# Fitting a nanobody to an arginine-rich face of XerC

Arginine poses a double problem for a binder: its charged tip needs water or a polar partner, while its stem can pack like a hydrophobic group. The helical site considered here, on the core-binding domain of the tyrosine recombinase XerC from *Bradyrhizobium diazoefficiens*, mixed arginines with exposed methionine, leucine and alanine. None of these nanobodies was made or assayed, so every structure and outcome is a prediction.

Target sequence: PSIAQEMTRWLSHLGAERRLSPKTLEAYGRDLRQCLDFLCNHWGERVTLKRFAALEATDVRAFMAMRRADDIAGRSLMRALAGLRSFGRFLE

Starting nanobody: QLQLVESGGGLVQAGGSLRLSCTASGSLDYMGWFRQGPGKEREFVAVIDWEAGFPYYVDSVKGRFTISRDNAKNTLYLQMNSLKSEDTAVYYCAAYDMGSNDKAYWGKGTRVTVSS

Predicted starting complex, target first:
Amino acid sequence: PSIAQEMTRWLSHLGAERRLSPKTLEAYGRDLRQCLDFLCNHWGERVTLKRFAALEATDVRAFMAMRRADDIAGRSLMRALAGLRSFGRFLE
Amino acid sequence: QLQLVESGGGLVQAGGSLRLSCTASGSLDYMGWFRQGPGKEREFVAVIDWEAGFPYYVDSVKGRFTISRDNAKNTLYLQMNSLKSEDTAVYYCAAYDMGSNDKAYWGKGTRVTVSS
Repeated sequence: PSIAQEMTRWLSHLGAERRLSPKTLEAYGRDLRQCLDFLCNHWGERVTLKRFAALEATDVRAFMAMRRADDIAGRSLMRALAGLRSFGRFLE
Repeated sequence: QLQLVESGGGLVQAGGSLRLSCTASGSLDYMGWFRQGPGKEREFVAVIDWEAGFPYYVDSVKGRFTISRDNAKNTLYLQMNSLKSEDTAVYYCAAYDMGSNDKAYWGKGTRVTVSS
């Protein structure tokens, strides 16, 4: 399956199993899409499930640097990191 | 309700060291440290994936600061070495729990002053 299909399954899982509100699911979905867009530009290639499985700490640090430019309050940064970890664990 | 209790701030000479602690009353996805210097906006310092223990740092503190945690004590640490005057700030412990609808928790902060 594509990474987009896995994102849809992940959000559906969070809604059903964790009972997160629609607003929260929208925020996590937006955060992850922004992360994947960042990674596509950062790596210079399409973000496949295989490529995403090779995500490294340096990639996450670069994403965090990009997010800090857009959100200095810190809450949105921590939300994005939590979503990224949740999605990564979902894929395992 | 999650509570964060910080300690360890103080006055130190440049080149010195301090260790900050933050005790949390519950389990979390991420914990970290942010700081706000005089006349500046709050900025990211370090964060740790609580379960896996993976740390992430802002570039300006890499090699000098170490974030760590003790799962048994629900305690977050920040070891700050080779302190510089630019590290002067109020340091805030922060925690995030995904299952609480985008909740972030903040300590009241602990003051670190680095004199030259």

Residues are numbered sequentially along each chain, without an antibody numbering scheme. Each round applied one or more swaps to the working design, the best variant up to that point.

## The hydrophobic centre and its charged edge

Round 1 combined Y96->I and G99->Y. Binder Y96 had hydrogen-bonded to target Y28 and rested against M78, R79 and A82, while binder G99 only grazed target L20. With these swaps in place, predicted binding fell, and the starting design stayed. The variant could not be placed reliably on the target, so neither swap could be singled out.

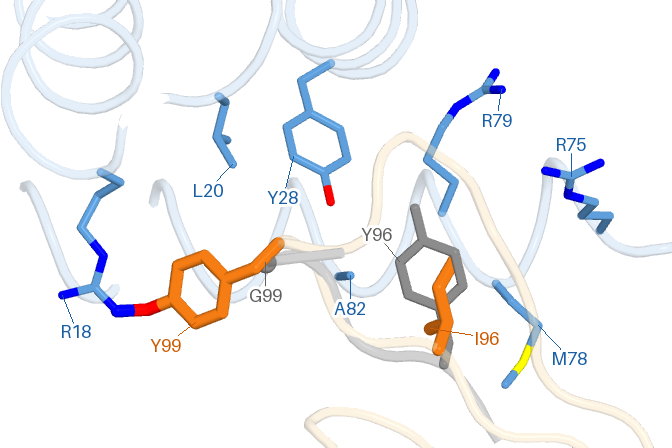
Y96->I and G99->Y near target Y28, M78, R79 and A82, with old side chains in gray, new ones in orange and target residues in blue. In every panel, a dashed line is a polar contact in that particular model; some don't hold up in repeat predictions, and the text doesn't count them.

Round 2 paired Y30->F with A94->L. Binder Y30 had lain against target L81, A82 and R85, hydrogen-bonding to the L81 backbone, and binder A94 had touched target M78. The pair appeared beneficial to modelled binding and entered the working design.

Both new side chains kept the old packing partners, although the hydrogen bond disappeared. Binder V47 also reached target M78, and binder N101 reached target L20. The hydroxyl thus seemed dispensable, and closer nonpolar packing from either swap may have supplied the gain.

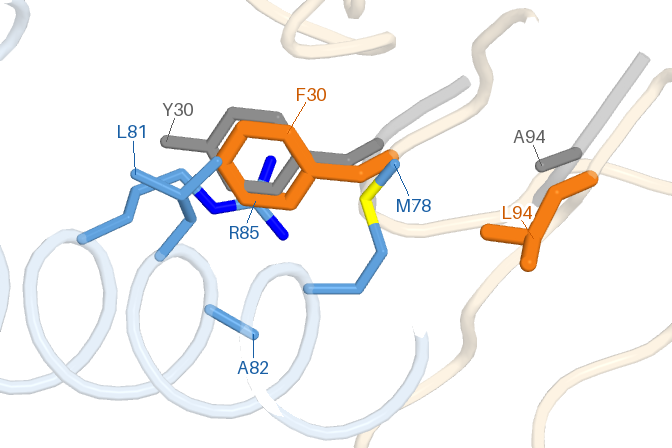
Y30->F and A94->L beside target M78, L81, A82 and R85.

Round 3 brought F30->I, M98->I, G99->D and D102->G. Binder F30 had covered target L81, A82 and R85, and binder M98 had met target Y28, A82 and S86. Binder G99 had brushed target R18, while binder D102 formed salt bridges with target R75 and R79. This variant was predicted to bind far less avidly than the working design and was dropped. No dependable complex emerged, perhaps because packing and charge pairing were disturbed together.

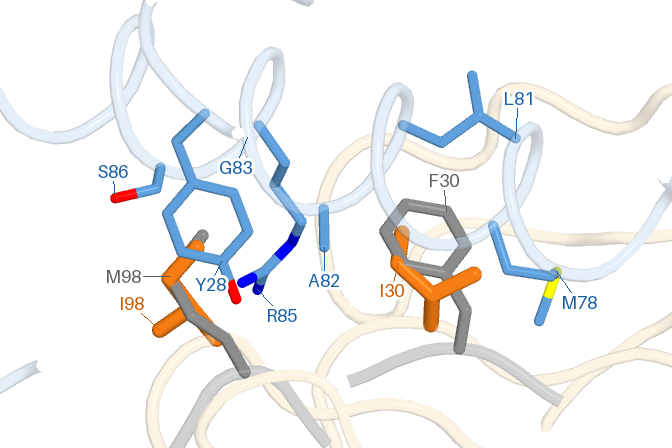
M98->I and F30->I with target Y28, L81, A82, R85 and S86.

Round 4 made the single swap D49->Q, at a binder aspartate that had packed against target R85 and formed a salt bridge with it. The computed change in binding was a large decrease, so D49 stayed. The glutamine variant had no trustworthy pose. Glutamine can hydrogen-bond but is neutral and longer, which suggested that the charge or compact reach of aspartate mattered here.

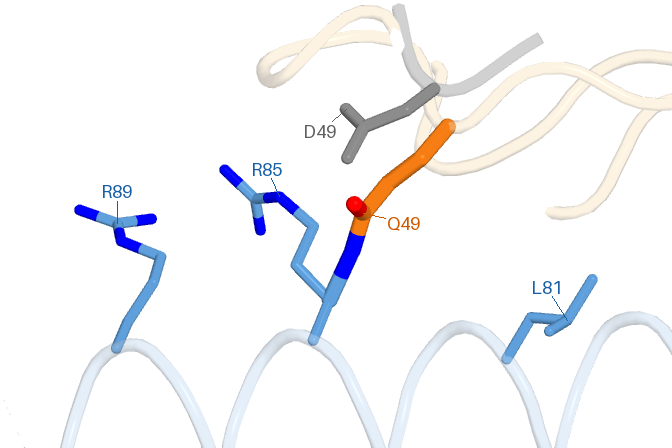
D49->Q alongside target L81, R85 and R89.

## The flanks of the site and the CDR3 loop

Round 5 tried P55->T, where the binder's proline had made no lasting contact with the target. Predicted binding was, tentatively, unchanged, and the swap was not kept. The T55 backbone hydrogen-bonded to target R61, and binder V47 and F54 gained packing. However, binder F44 lost target M64 and binder Y56 lost target V60, so gains and losses may have cancelled.

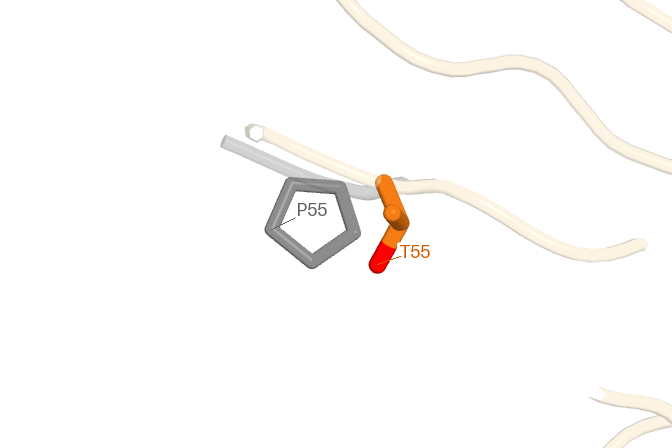
P55->T, with no target residue near enough to be drawn.

Round 6 applied G99->D alone, replacing the binder glycine that had skimmed target R18. The swap was expected to weaken the complex and was set aside. D99 did form a salt bridge with target R18, so the contacts did not explain the result. In general, an exposed ion pair may not repay the cost of shedding water and restricting a loop.

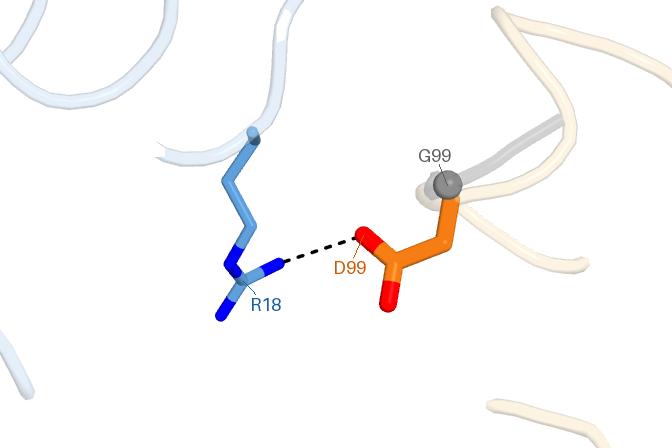
G99->D next to target R18.

Round 7 joined Y96->W and D102->Y. Binder Y96 had hydrogen-bonded to target Y28 and leaned on M78, R79 and A82, and binder D102 had paired with target R75 and R79. With both swaps in place, predicted binding fell sharply, and neither was kept. No reliable pose was found. Added bulk, lost charge or both could have been responsible.

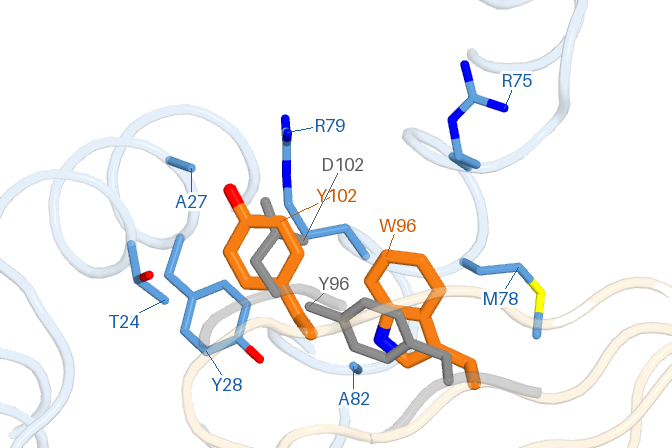
Y96->W and D102->Y among target Y28, R75, M78 and R79.

Round 8 combined L94->A, N101->D, D102->G and A104->D. Binder L94 had touched target M78, and binder N101 had touched target L20 while hydrogen-bonding to S21 and T24. Binder D102 had bridged target R75 and R79, with binder A104 also against R75. The set appeared inconsequential for computed binding, and the working design stood.

G102 lost the salt bridges, but D101 hydrogen-bonded to target S21 and T24, D104 lay against target R75, and A94 still met target M78. The new acids may have offset the loss by keeping the loop negative near the arginines.

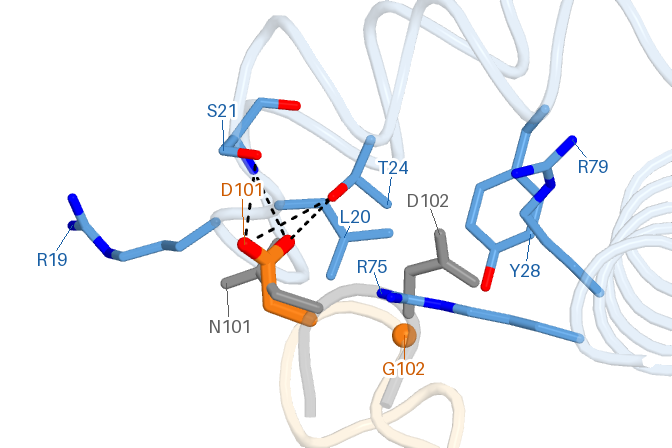
N101->D and D102->G with target S21, T24, R75 and R79.

Round 9 introduced P55->T, L94->A, G99->D and A104->Q. Binder P55 had lacked a steady partner, while L94 had met target M78, G99 had grazed target R18, and A104 had rested on target R75. The resulting binder was predicted to bind far more avidly and became the working design.

The T55 backbone bonded to target R61, D99 paired with target R18, and Q104 settled on target M78, which A94 now scarcely reached. Among other shifts, binder F44 gained a backbone hydrogen bond with target A73, while binder D29 lost a salt bridge to target R85. Neither T55 nor D99 had helped alone, so the gain probably came from the changes around M78 or from the combination.

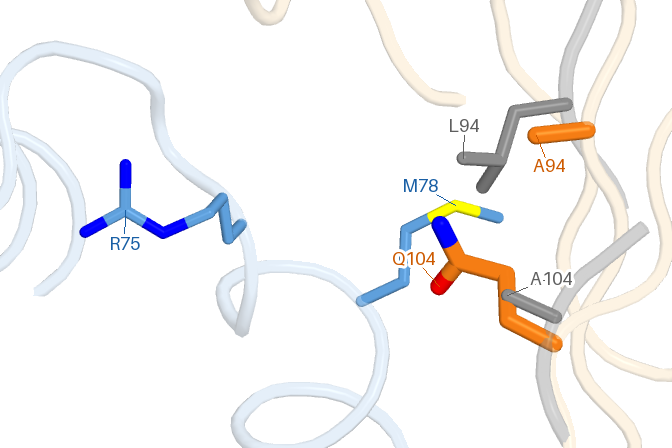
A104->Q and L94->A beside target R75 and M78.

Round 10 made Y56->R, A95->G, D99->P and D102->N. Binder Y56 had packed against target R61 and M64 and bonded to the A65 backbone, and binder A95 had lightly touched target M78. Binder D99 and D102 had paired with target R18 and R79, respectively. The predicted effect on binding was a steep decrease, and the set was discarded. There was no credible complex to inspect, but removing two acids and adding an arginine plausibly suited this positive surface poorly.

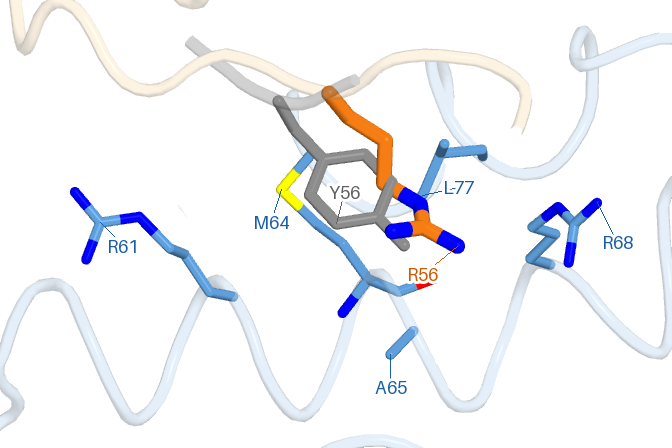
Y56->R near target R61, M64, A65 and R68.

Round 11 tested D99->W, at the binder acid that had paired with target R18. Modelled binding seemed about the same afterwards, so D99 remained. The tryptophan packed against R18, and binder E51 gained a salt bridge to target R89. An aromatic face can lie along an arginine, and these contacts may have substituted for the lost ion pair.

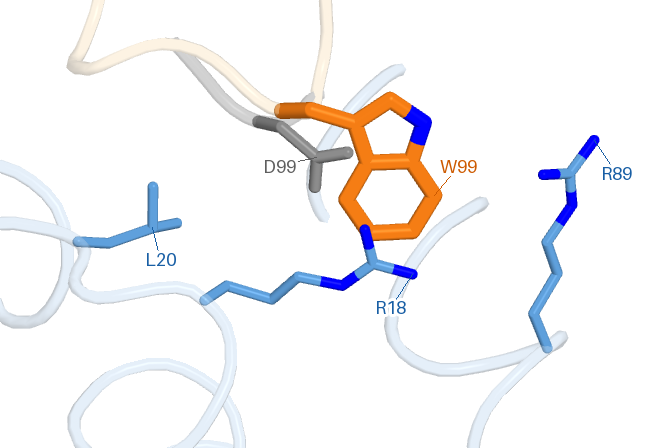
D99->W with target R18, L20 and R89.

## The CDR loops along the central helix

Round 12 paired M31->I with M98->I. Binder M31 had only just reached target M78. Binder M98 had contacted target A82, R85 and S86, with a hydrogen bond from its backbone to target Y28. The pair was expected to weaken the complex and was not carried forward.

I31 remained marginal, while I98 kept the hydrogen bond and packed against target Y28, A82 and S86. Binder F54 lost target L81, though other contacts formed. Isoleucine branches close to the backbone and may have fitted less easily than flexible methionine at either position.

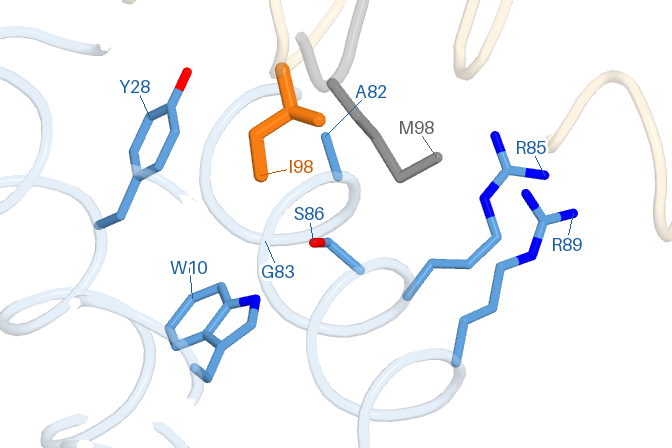
M98->I among target Y28, A82, R85 and S86.

Round 13 made L28->A, at a binder position with no persistent target contact. With alanine in place, predicted binding rose, and the swap joined the working design. A28 had no steady partner either, but neighbouring D29 regained its salt bridge to target R85, and binder F30 reached target M78. Some contacts lapsed, including that of binder F34 with M78. The benefit was probably indirect, with the smaller side chain letting CDR1 settle differently.

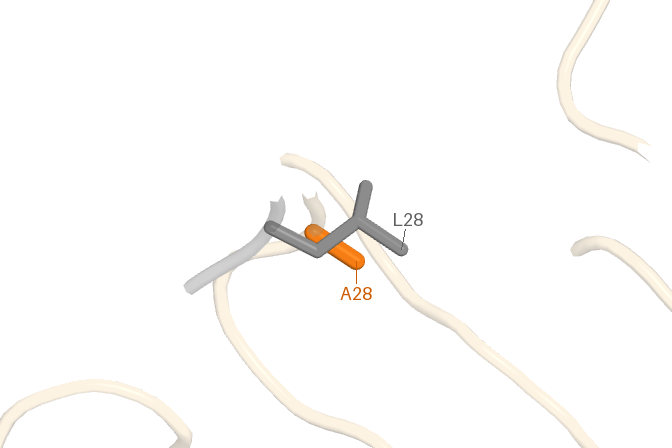
L28->A on the binder, with no target residue within drawing range.

Round 14 combined F54->V, Y56->M, M98->W and D102->Y. Binder F54 had covered target A57, V60, R61 and L81, and binder Y56 had engaged target R61, M64 and A65. Binder M98 had nestled among target L14, Y28, A82 and S86, and binder D102 had paired with target R79. The set appeared strongly detrimental to computed binding and was dropped. No pose could be assigned with confidence. Lost aromatic packing, crowding at position 98 and lost charge were all possible causes.

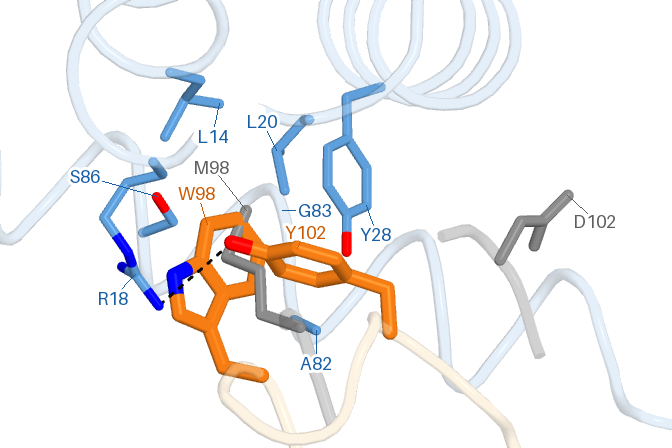
M98->W and D102->Y with target L14, Y28, A82 and S86.

Round 15 tried T55->Y and Y96->W. The backbone of binder T55 had bonded to target R61, while binder Y96 had hydrogen-bonded to target Y28 and packed against it, M78, R79 and A82. This binder was predicted to hold the target less avidly than the working design, which stayed.

Y55 preserved the backbone bond. W96 bonded to the backbone of target M78 and packed there, but gave up Y28, R79 and A82, and binder D29 lost target R85. The larger ring seemed the likelier cause, although it was never tried alone.

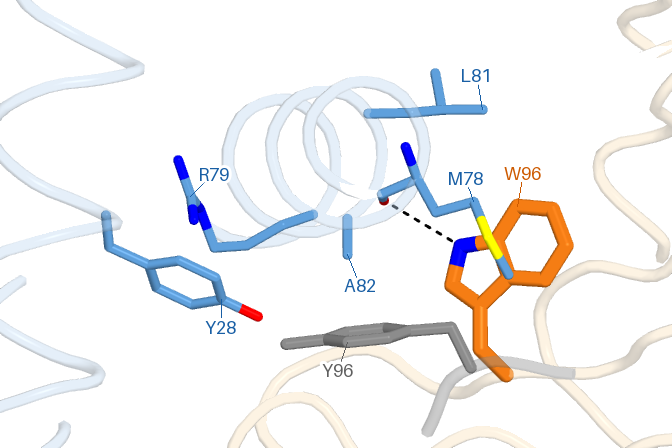
Y96->W beside target Y28, M78, R79 and A82.

## The CDR3 acids and their arginine partners

Round 16 applied D99->P to the binder's salt-bridge partner for target R18. The computed change in binding was a decrease, and aspartate was retained. Proline hardly reached R18, binder D102 lost its bridge to target R79, and binder Y96 and N101 also shed contacts. Since tryptophan had been tolerated here, lost charge alone was an unlikely explanation. Proline's constrained backbone may have distorted the loop.

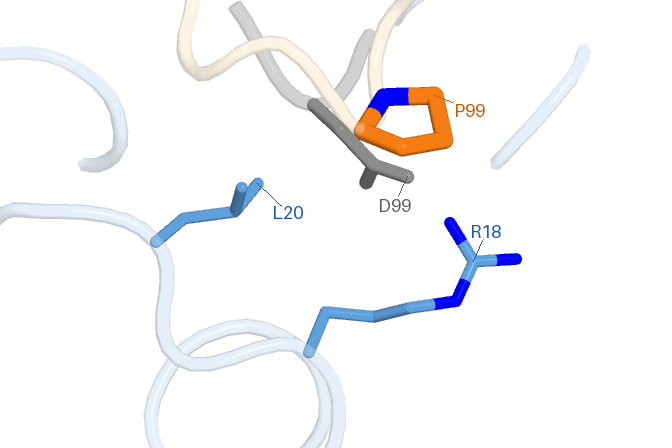
D99->P near target R18 and L20.

Round 17 made D102->H, where the binder's aspartate had formed a salt bridge with target R79. Predicted binding was, tentatively, reduced, and the swap was not kept. Histidine hydrogen-bonded to target T24 and packed against T24 and R79, while binder Y96 lost its packing with target Y28. The new contacts of a mostly neutral ring apparently did not make up for those losses.

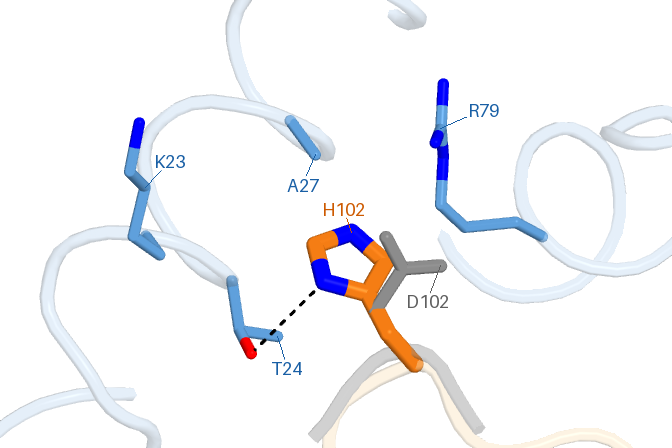
D102->H alongside target T24 and R79.

## What this face of XerC asks of a binder

The best design overall came from round 13 and was predicted to bind far better than the start. It carried L28->A, Y30->F, P55->T, G99->D and A104->Q, with position 94 back at alanine.

Final sequence: QLQLVESGGGLVQAGGSLRLSCTASGSADFMGWFRQGPGKEREFVAVIDWEAGFTYYVDSVKGRFTISRDNAKNTLYLQMNSLKSEDTAVYYCAAYDMDSNDKQYWGKGTRVTVSS

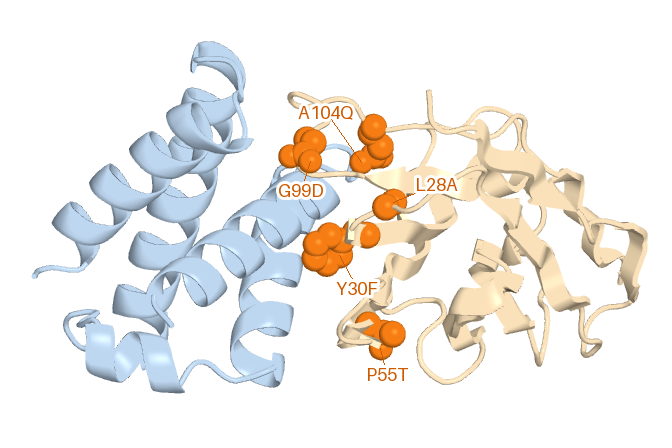
The whole final complex, with the target in pale blue, the binder in pale orange and side chains that differ from the start as orange spheres.

The predictions favor a hydrophobic centre bordered by acids. In the centre, they favor binder F30 and V47 over target M78 and L81, tyrosine at binder 96 to hydrogen-bond with target Y28, and flexible methionine at binder 98 against target A82 and S86. Aromatic binder residues F54 and Y56 cover the helix bearing target R61.

At the border, the clearest preferences are aspartate at binder 49 for target R85 and at binder 102 for target R79, with binder D29 and E51 adding further salt bridges. Binder 99 accepts aspartate or tryptophan against target R18, depending on context, and binder 28 does better with alanine than leucine despite making no steady contact.

The predictions disfavor proline at binder 99 and removing the acid at 49 or 102 without nearby compensation. Less certainly, because these swaps came in groups, they also disfavor isoleucine or tryptophan at binder 96 and 98.